# Fitting a nanobody to a greasy patch with a charged rim

A binder that covers leucine, isoleucine and methionine side chains must also accommodate whatever surrounds them. On this helix-turn-helix transcriptional regulator from Bacillaceae, the largely helical site is bordered by glutamates and arginines, so hydrophobic fit and charge have to be solved together.

Target: MVHYEPSSFHLIREIKRMMTEKEYYFLLRRKKKITHIEIAKHIGCSQSLISRYERGNSDMSKIKIEKYRSYIDQK

Starting nanobody: QVKLQESGGGLVQPGGSLRLSCASSVPNSTFYVMGWYRQAPGKQRELVAGINKKGTIYYADSVKGRFTISRDDAKNTVFLQMNSLTTEDTAVYYCNALRITDDDYTFYWGQGTQVTVSS

Structure prediction before any mutation:
């Protein structure tokens, strides 16, 4: 039996091109179990900003978005 | 409860056609992406085709030009038209859908429908 990462990680990667970058990173963050607190600490902002950014209720600076995506990618 | 139900599988000769249907117990607008996966005996499940809310469509290279995904949002249904079938298309075909909420996401799966392409 081949055992590796649950199918949802592979599913996320397979459907990436059918998603926006924001949606892709939201799914990837959730799959990797990275909390808003953890990312907010890394980029130096509030966890509510991360939450609002992900929901489309607020924007973040380009630099913050880059750090957010980089952190998720490296984990 | 969200429920996906496939139908339309069966036995067909090479070169033949089948149309699979996936009915959802909730409106298609519930899902960001809907699609079809297949799993042949002894192989890993693979994405065959997908369609998102905006109508963006993906096909696996192995099915391009032969398969067509579509949906009927009035009937909460997504379809896979499969033409020019070969024995390599023999598999269980699964409907899959992705729901995204403010705080989470969920993938839903149907139970599968068997497609057998045989002389």

All structures and binding changes here came from computer predictions, with no laboratory measurement. Numbering runs sequentially along each chain, without an antibody scheme.

The starting nanobody's CDR3 loop lay across the target's L11, I12, I15, F26 and L27 and reached R30, while CDR1 and CDR2 gathered around the target's M18. Substitutions are always in the nanobody, and each variant was built from and compared with the running best, initially the starting design.

## Y58->R and D102->L

This variant was predicted to impair binding. In CDR2, Y58 had rested against the target's R17 and M18. Arginine kept the M18 contact but brought its positive charge near R17, a possible cost. In CDR3, leucine touched the target's R55 as aspartate had.

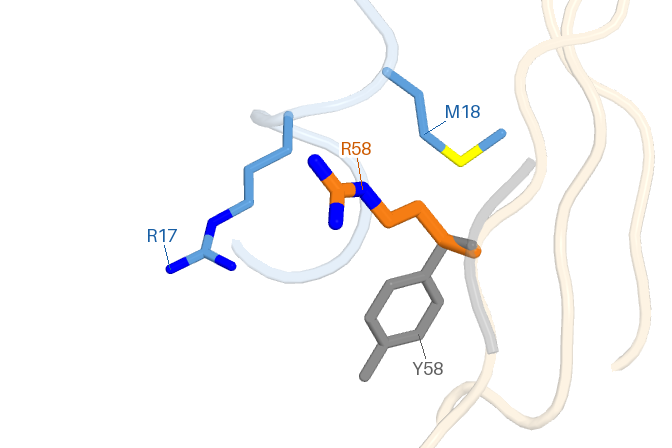
Y58->R beside the target's R17 and M18, with the old side chain gray, the new one orange and target residues blue. Each close-up shows one of several predicted models, with close polar atoms joined by dashes; the text goes by what most predictions agree on, which may be fewer bonds.

## V33->Y and Y58->P

Predicted binding suffered severely, and no reliable complex emerged. V33 in CDR1 and Y58 had both touched the target's M18. Tyrosine may have crowded that spot, or proline may have distorted the CDR2 strand.

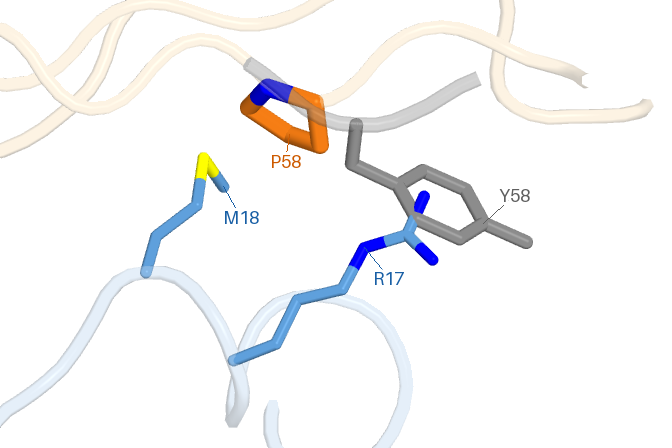
Y58->P with the target's R17 and M18.

## Y58->R and D104->N

These substitutions were predicted to impair binding greatly, leaving the placement uncertain. D104 in CDR3 had formed a salt bridge with the target's R30, which neutral asparagine cannot do. Since Y58->R had done less harm in its earlier pairing, suspicion fell on the lost charge.

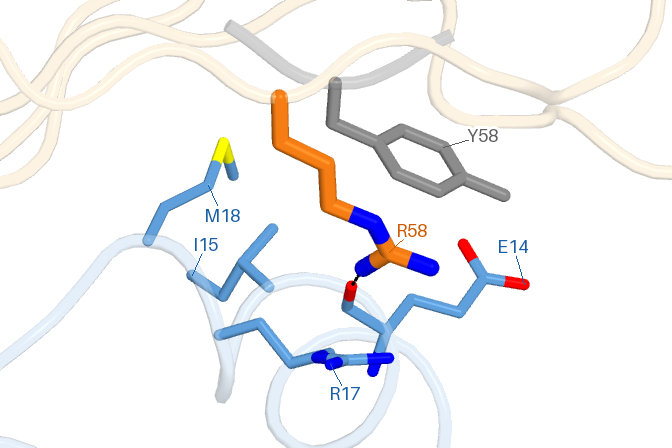
Y58->R near the target's E14, I15, R17 and M18.

## Y32->K and I57->T

This pair was predicted to improve binding and became the running best. Y32 in CDR1 had touched the target's M19 and hydrogen-bonded to E23, whereas lysine formed a salt bridge with that glutamate. The nanobody's N52 also settled against the target's M18. Position 57 in CDR2 made no lasting contact either way, so the charge pair was the likelier explanation.

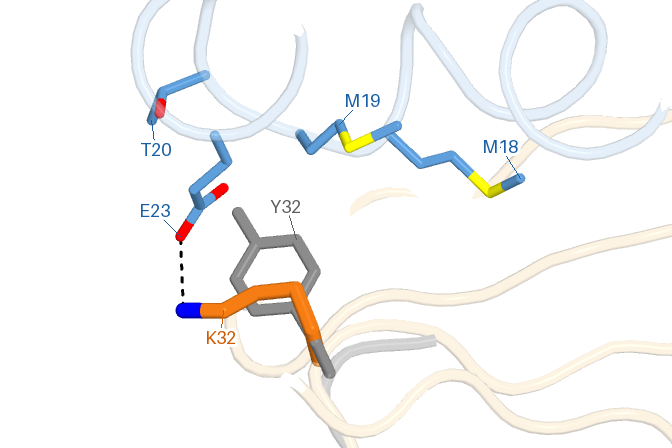
Y32->K among the target's M18, M19, T20 and E23.

## Y58->R and D102->G

Predicted binding was essentially unchanged, so K32 and T57 remained the only substitutions carried forward. Arginine again touched the target's M18 and approached R17, while glycine only grazed the target's F26 and R55. The like charges were evidently tolerable in this combination.

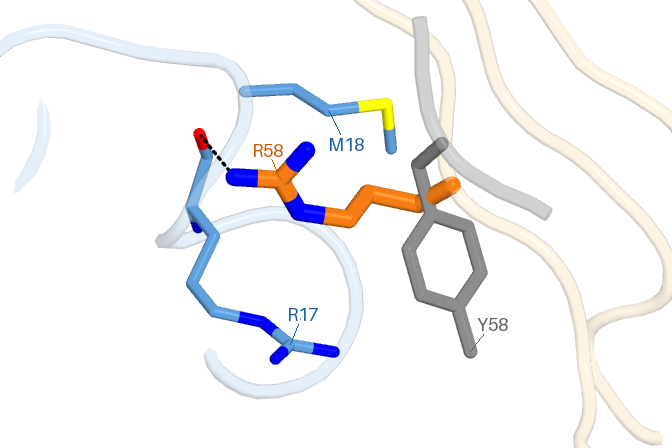
Y58->R alongside the target's R17 and M18.

## D102->P and Y105->F

These CDR3 changes made little difference to predicted binding. Phenylalanine retained tyrosine's contacts with the target's L27 and R30 and added I12, suggesting that the hydroxyl was dispensable here. Proline only brushed the target's F26 and R55, and the nanobody's N52 no longer rested on M18.

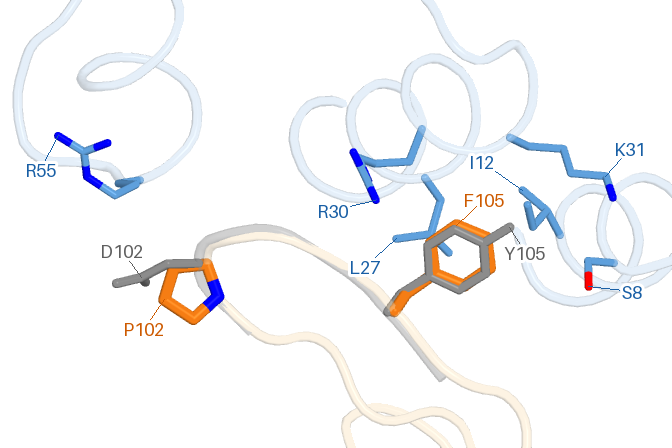
Y105->F and D102->P with the target's I12, L27, R30 and R55.

## K32->R and F107->G

A large impairment of binding was predicted, with no dependable docking. Arginine preserved the charge that had paired with the target's E23. Glycine, however, removed the CDR3 ring covering the target's L11, I12 and I15, which seemed the more damaging change.

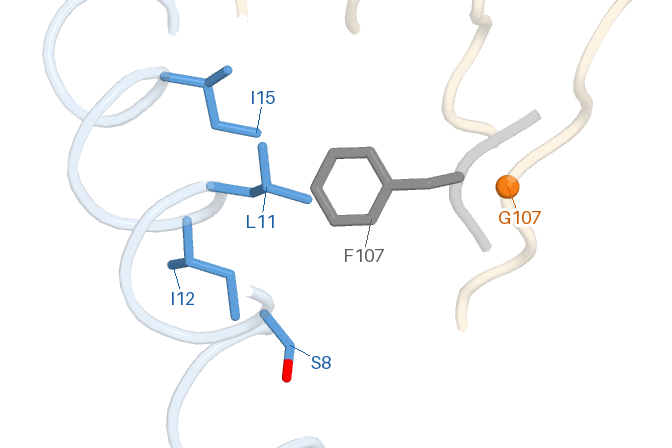
F107->G opposite the target's S8, L11, I12 and I15.

## D102->Y and D103->R

Binding was predicted to stay about level. Tyrosine took over the contact with the target's R55, and position 103 still hydrogen-bonded to the target's R30. That bond used the nanobody's backbone, which may explain why it survived a charge reversal.

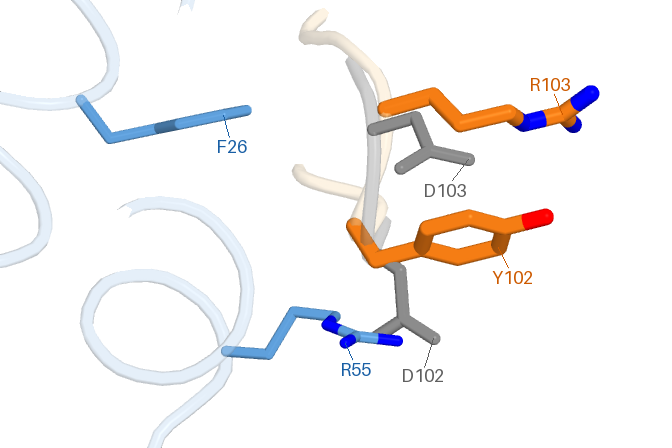
D102->Y and D103->R near the target's F26 and R55.

## Y58->W and F107->R

The variant was predicted to impair binding sharply and could not be placed reliably. Arginine offered a charge where phenylalanine had met the target's nonpolar L11, I12 and I15, probably a poor match. The bulkier tryptophan, at a position facing the target's M18, may also have contributed.

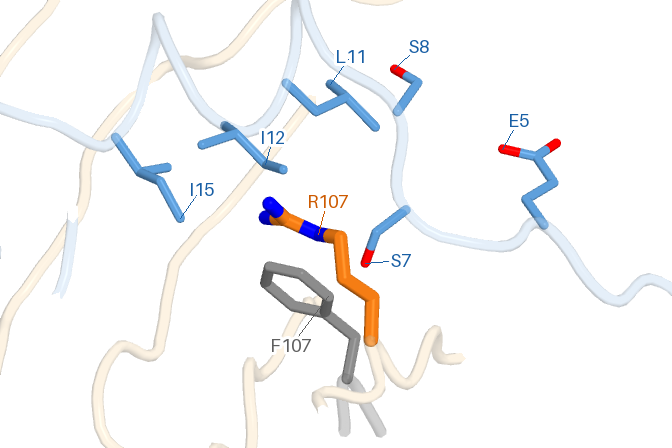
F107->R with the target's S8, L11, I12 and I15.

## D104->W and Y105->E

Together these were predicted to impair binding. Tryptophan surrendered the salt bridge with the target's R30 and made only glancing contact. Glutamate formed a replacement bridge and still touched the target's L27, but the nanobody's F107 lost I12. Moving the acid along the loop apparently did not make up for the disturbed packing.

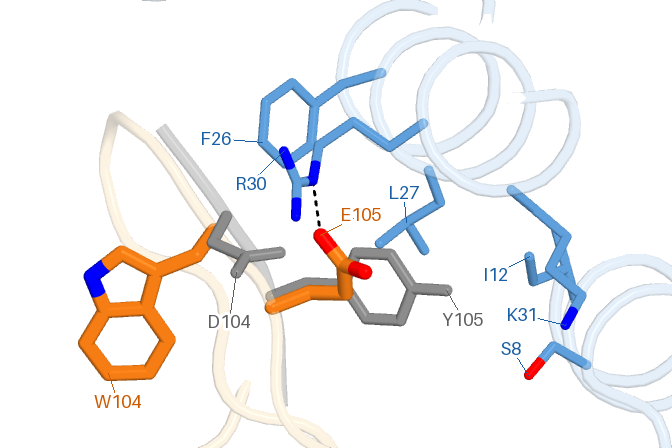
D104->W and Y105->E around the target's F26, L27 and R30.

## Y58->K and D102->P

Binding was predicted to improve, making this the new running best. Lysine traded tyrosine's contact with the target's M18 for a hydrogen bond to the backbone of E14. Proline stayed against the target's R55, and the nanobody's K32 gained contact with M19. D102->P had appeared in a neutral variant earlier, which pointed toward the lysine, although neither was tested alone.

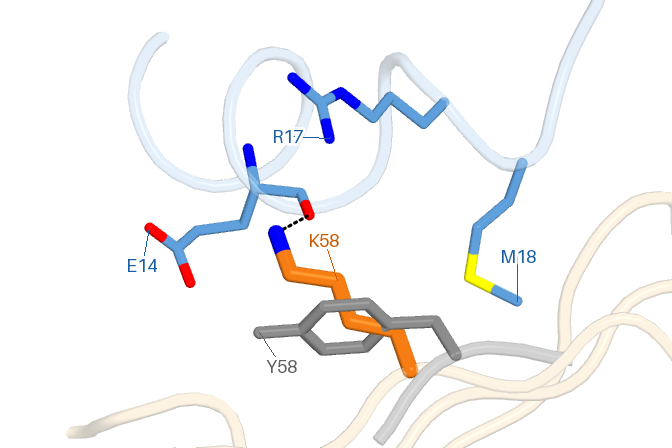
Y58->K beside the target's E14, R17 and M18.

## V33->I and L98->D

This combination was predicted to impair binding heavily, and the docking became unreliable. V33 had nestled against the target's I15 and M18, and L98 in CDR3 against L27. Burying aspartate beside a leucine would be costly, though the larger isoleucine could also have interfered.

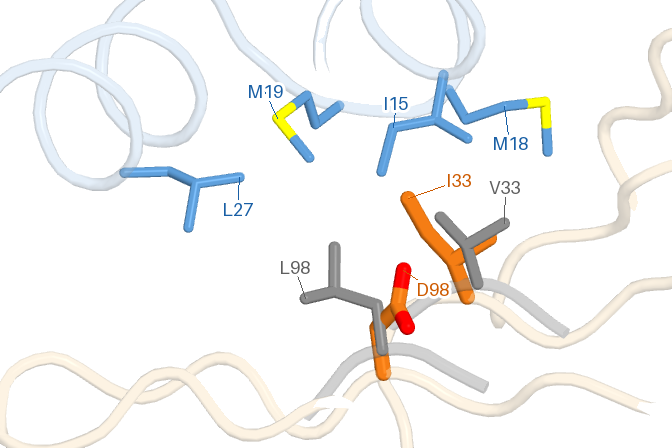
V33->I and L98->D with the target's I15, M18, M19 and L27.

## I51->D and F107->N

Predicted binding fell steeply. Position 51 in CDR2 remained marginal to the target's M18, although its new charge might have strained the fold. Small, polar asparagine abandoned F107's contacts with the target's L11, I12 and I15. The nanobody's V33 and W109 also lost their hold on that patch, even as its L47 reached I15.

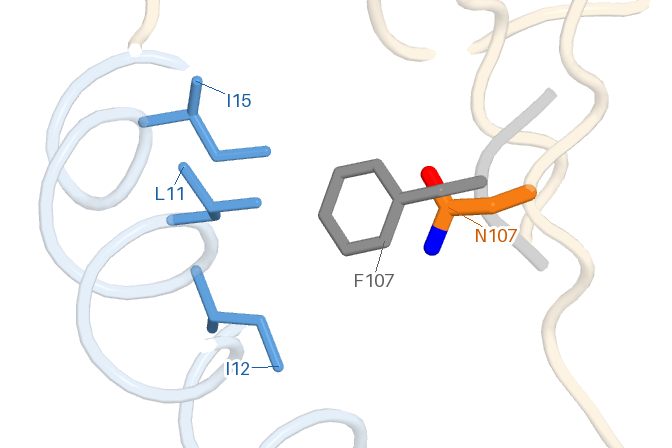
F107->N facing the target's L11, I12 and I15.

## G50->H and D103->G

The pair was predicted to impair binding despite new contacts. Histidine in CDR2 reached the target's E14, I15 and M18, where glycine had hardly touched, and framework Y37 gained a hydrogen bond to E14. In the running best, however, D103 had bonded to the target's R30 through its backbone and formed a salt bridge with R55. Glycine lost both, perhaps by loosening the loop as well as removing the charge.

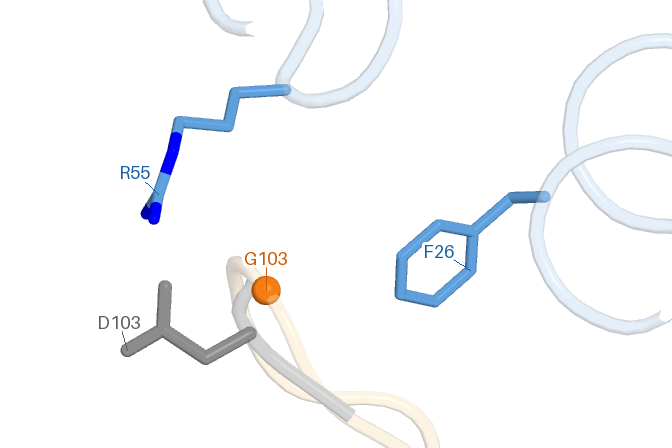
D103->G near the target's F26 and R55.

## L98->I and Y105->F

These conservative substitutions were predicted to impair binding substantially. The nanobody shifted: position 98 moved from the target's L27 to I15, and F107 left L11 and I12 for P6. F105 still touched the target's L27 and R30 and had been tolerated before, so isoleucine's different branching was the likelier cause.

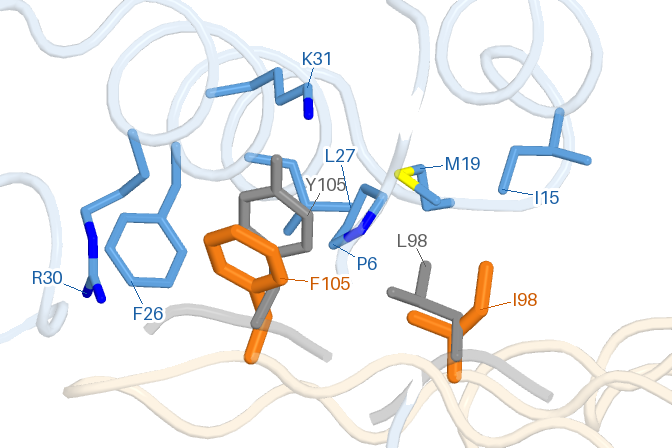
L98->I and Y105->F with the target's I15, L27 and R30.

## N52->R and T101->I

The prediction was for much weaker binding. Arginine kept N52's hydrogen bond to the backbone of the target's M18 and added a salt bridge with E23, while isoleucine lost T101's faint contact with F26. The whole nanobody moved, separating its K32, V33 and K58 from the target's M19, I15 and E14, respectively. The long arginine may have fitted only at its neighbors' expense.

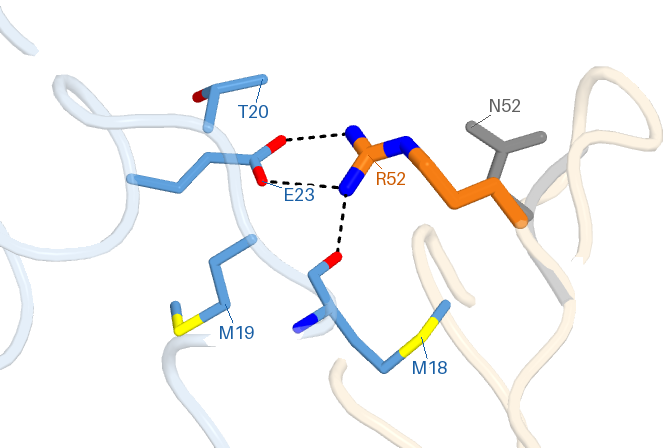
N52->R near the target's M18, M19 and E23, with the old binder laid onto the new pose.

## N28->I and K32->Y

This variant was predicted to impair binding markedly. Restoring tyrosine kept contact with the target's E23 but forfeited the salt bridge and the M19 contact. Position 28 in CDR1 stayed clear of the target, so the result supported lysine's value, though an effect of isoleucine on loop shape remained possible.

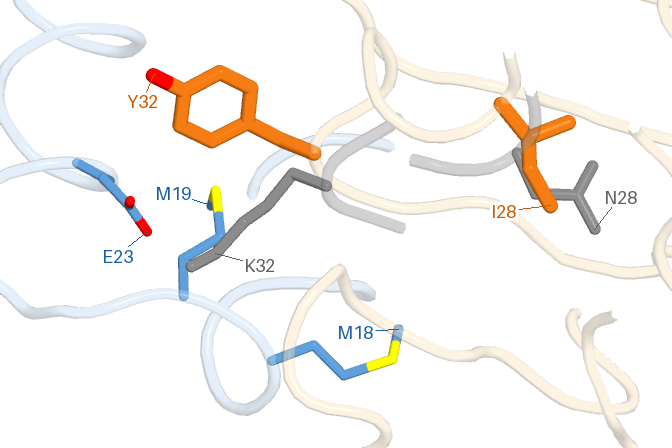
N28->I and K32->Y with the target's M18, M19 and E23.

## What this target wants

The overall best design carried Y32->K, I57->T, Y58->K and D102->P. It had a confidently modelled interface and was predicted to bind far better than the start.

Final nanobody: QVKLQESGGGLVQPGGSLRLSCASSVPNSTFKVMGWYRQAPGKQRELVAGINKKGTTKYADSVKGRFTISRDDAKNTVFLQMNSLTTEDTAVYYCNALRITPDDYTFYWGQGTQVTVSS

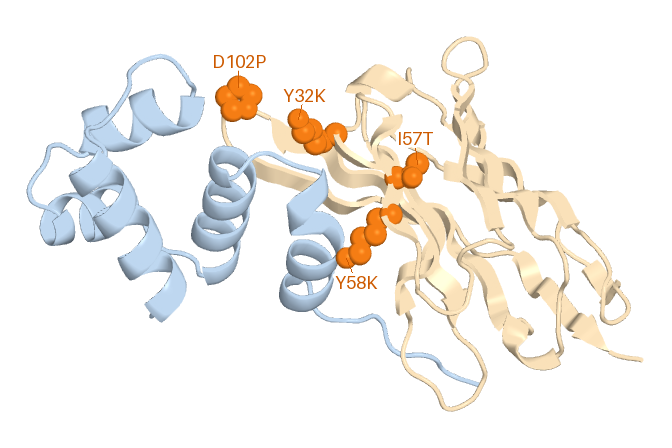
The final complex, with the target pale blue, the nanobody pale orange and side chains that differ from the start as orange spheres.

The predictions favor a closely fitted hydrophobic center. The nanobody's F107 covers the target's L11, I12 and I15, with framework Y37 and W109 helping on L11. A compact V33 meets the target's I15 and M18, while L98, I100 and an aromatic ring at 105 cover the target's L27.

At the rim, they favor lysine at 32 for the target's E23, lysine at 58 and asparagine at 52 for target backbone hydrogen bonds, and aspartates at 103 and 104 for the target's R55 and R30. Position 102 appears permissive.

Because substitutions came in pairs, individual roles remain inferences. Still, the predictions argue against tiny or polar residues at 107, replacing the leucine at 98, enlarging 33, removing the acid at 104, or adding a salt bridge that displaces the surrounding contacts.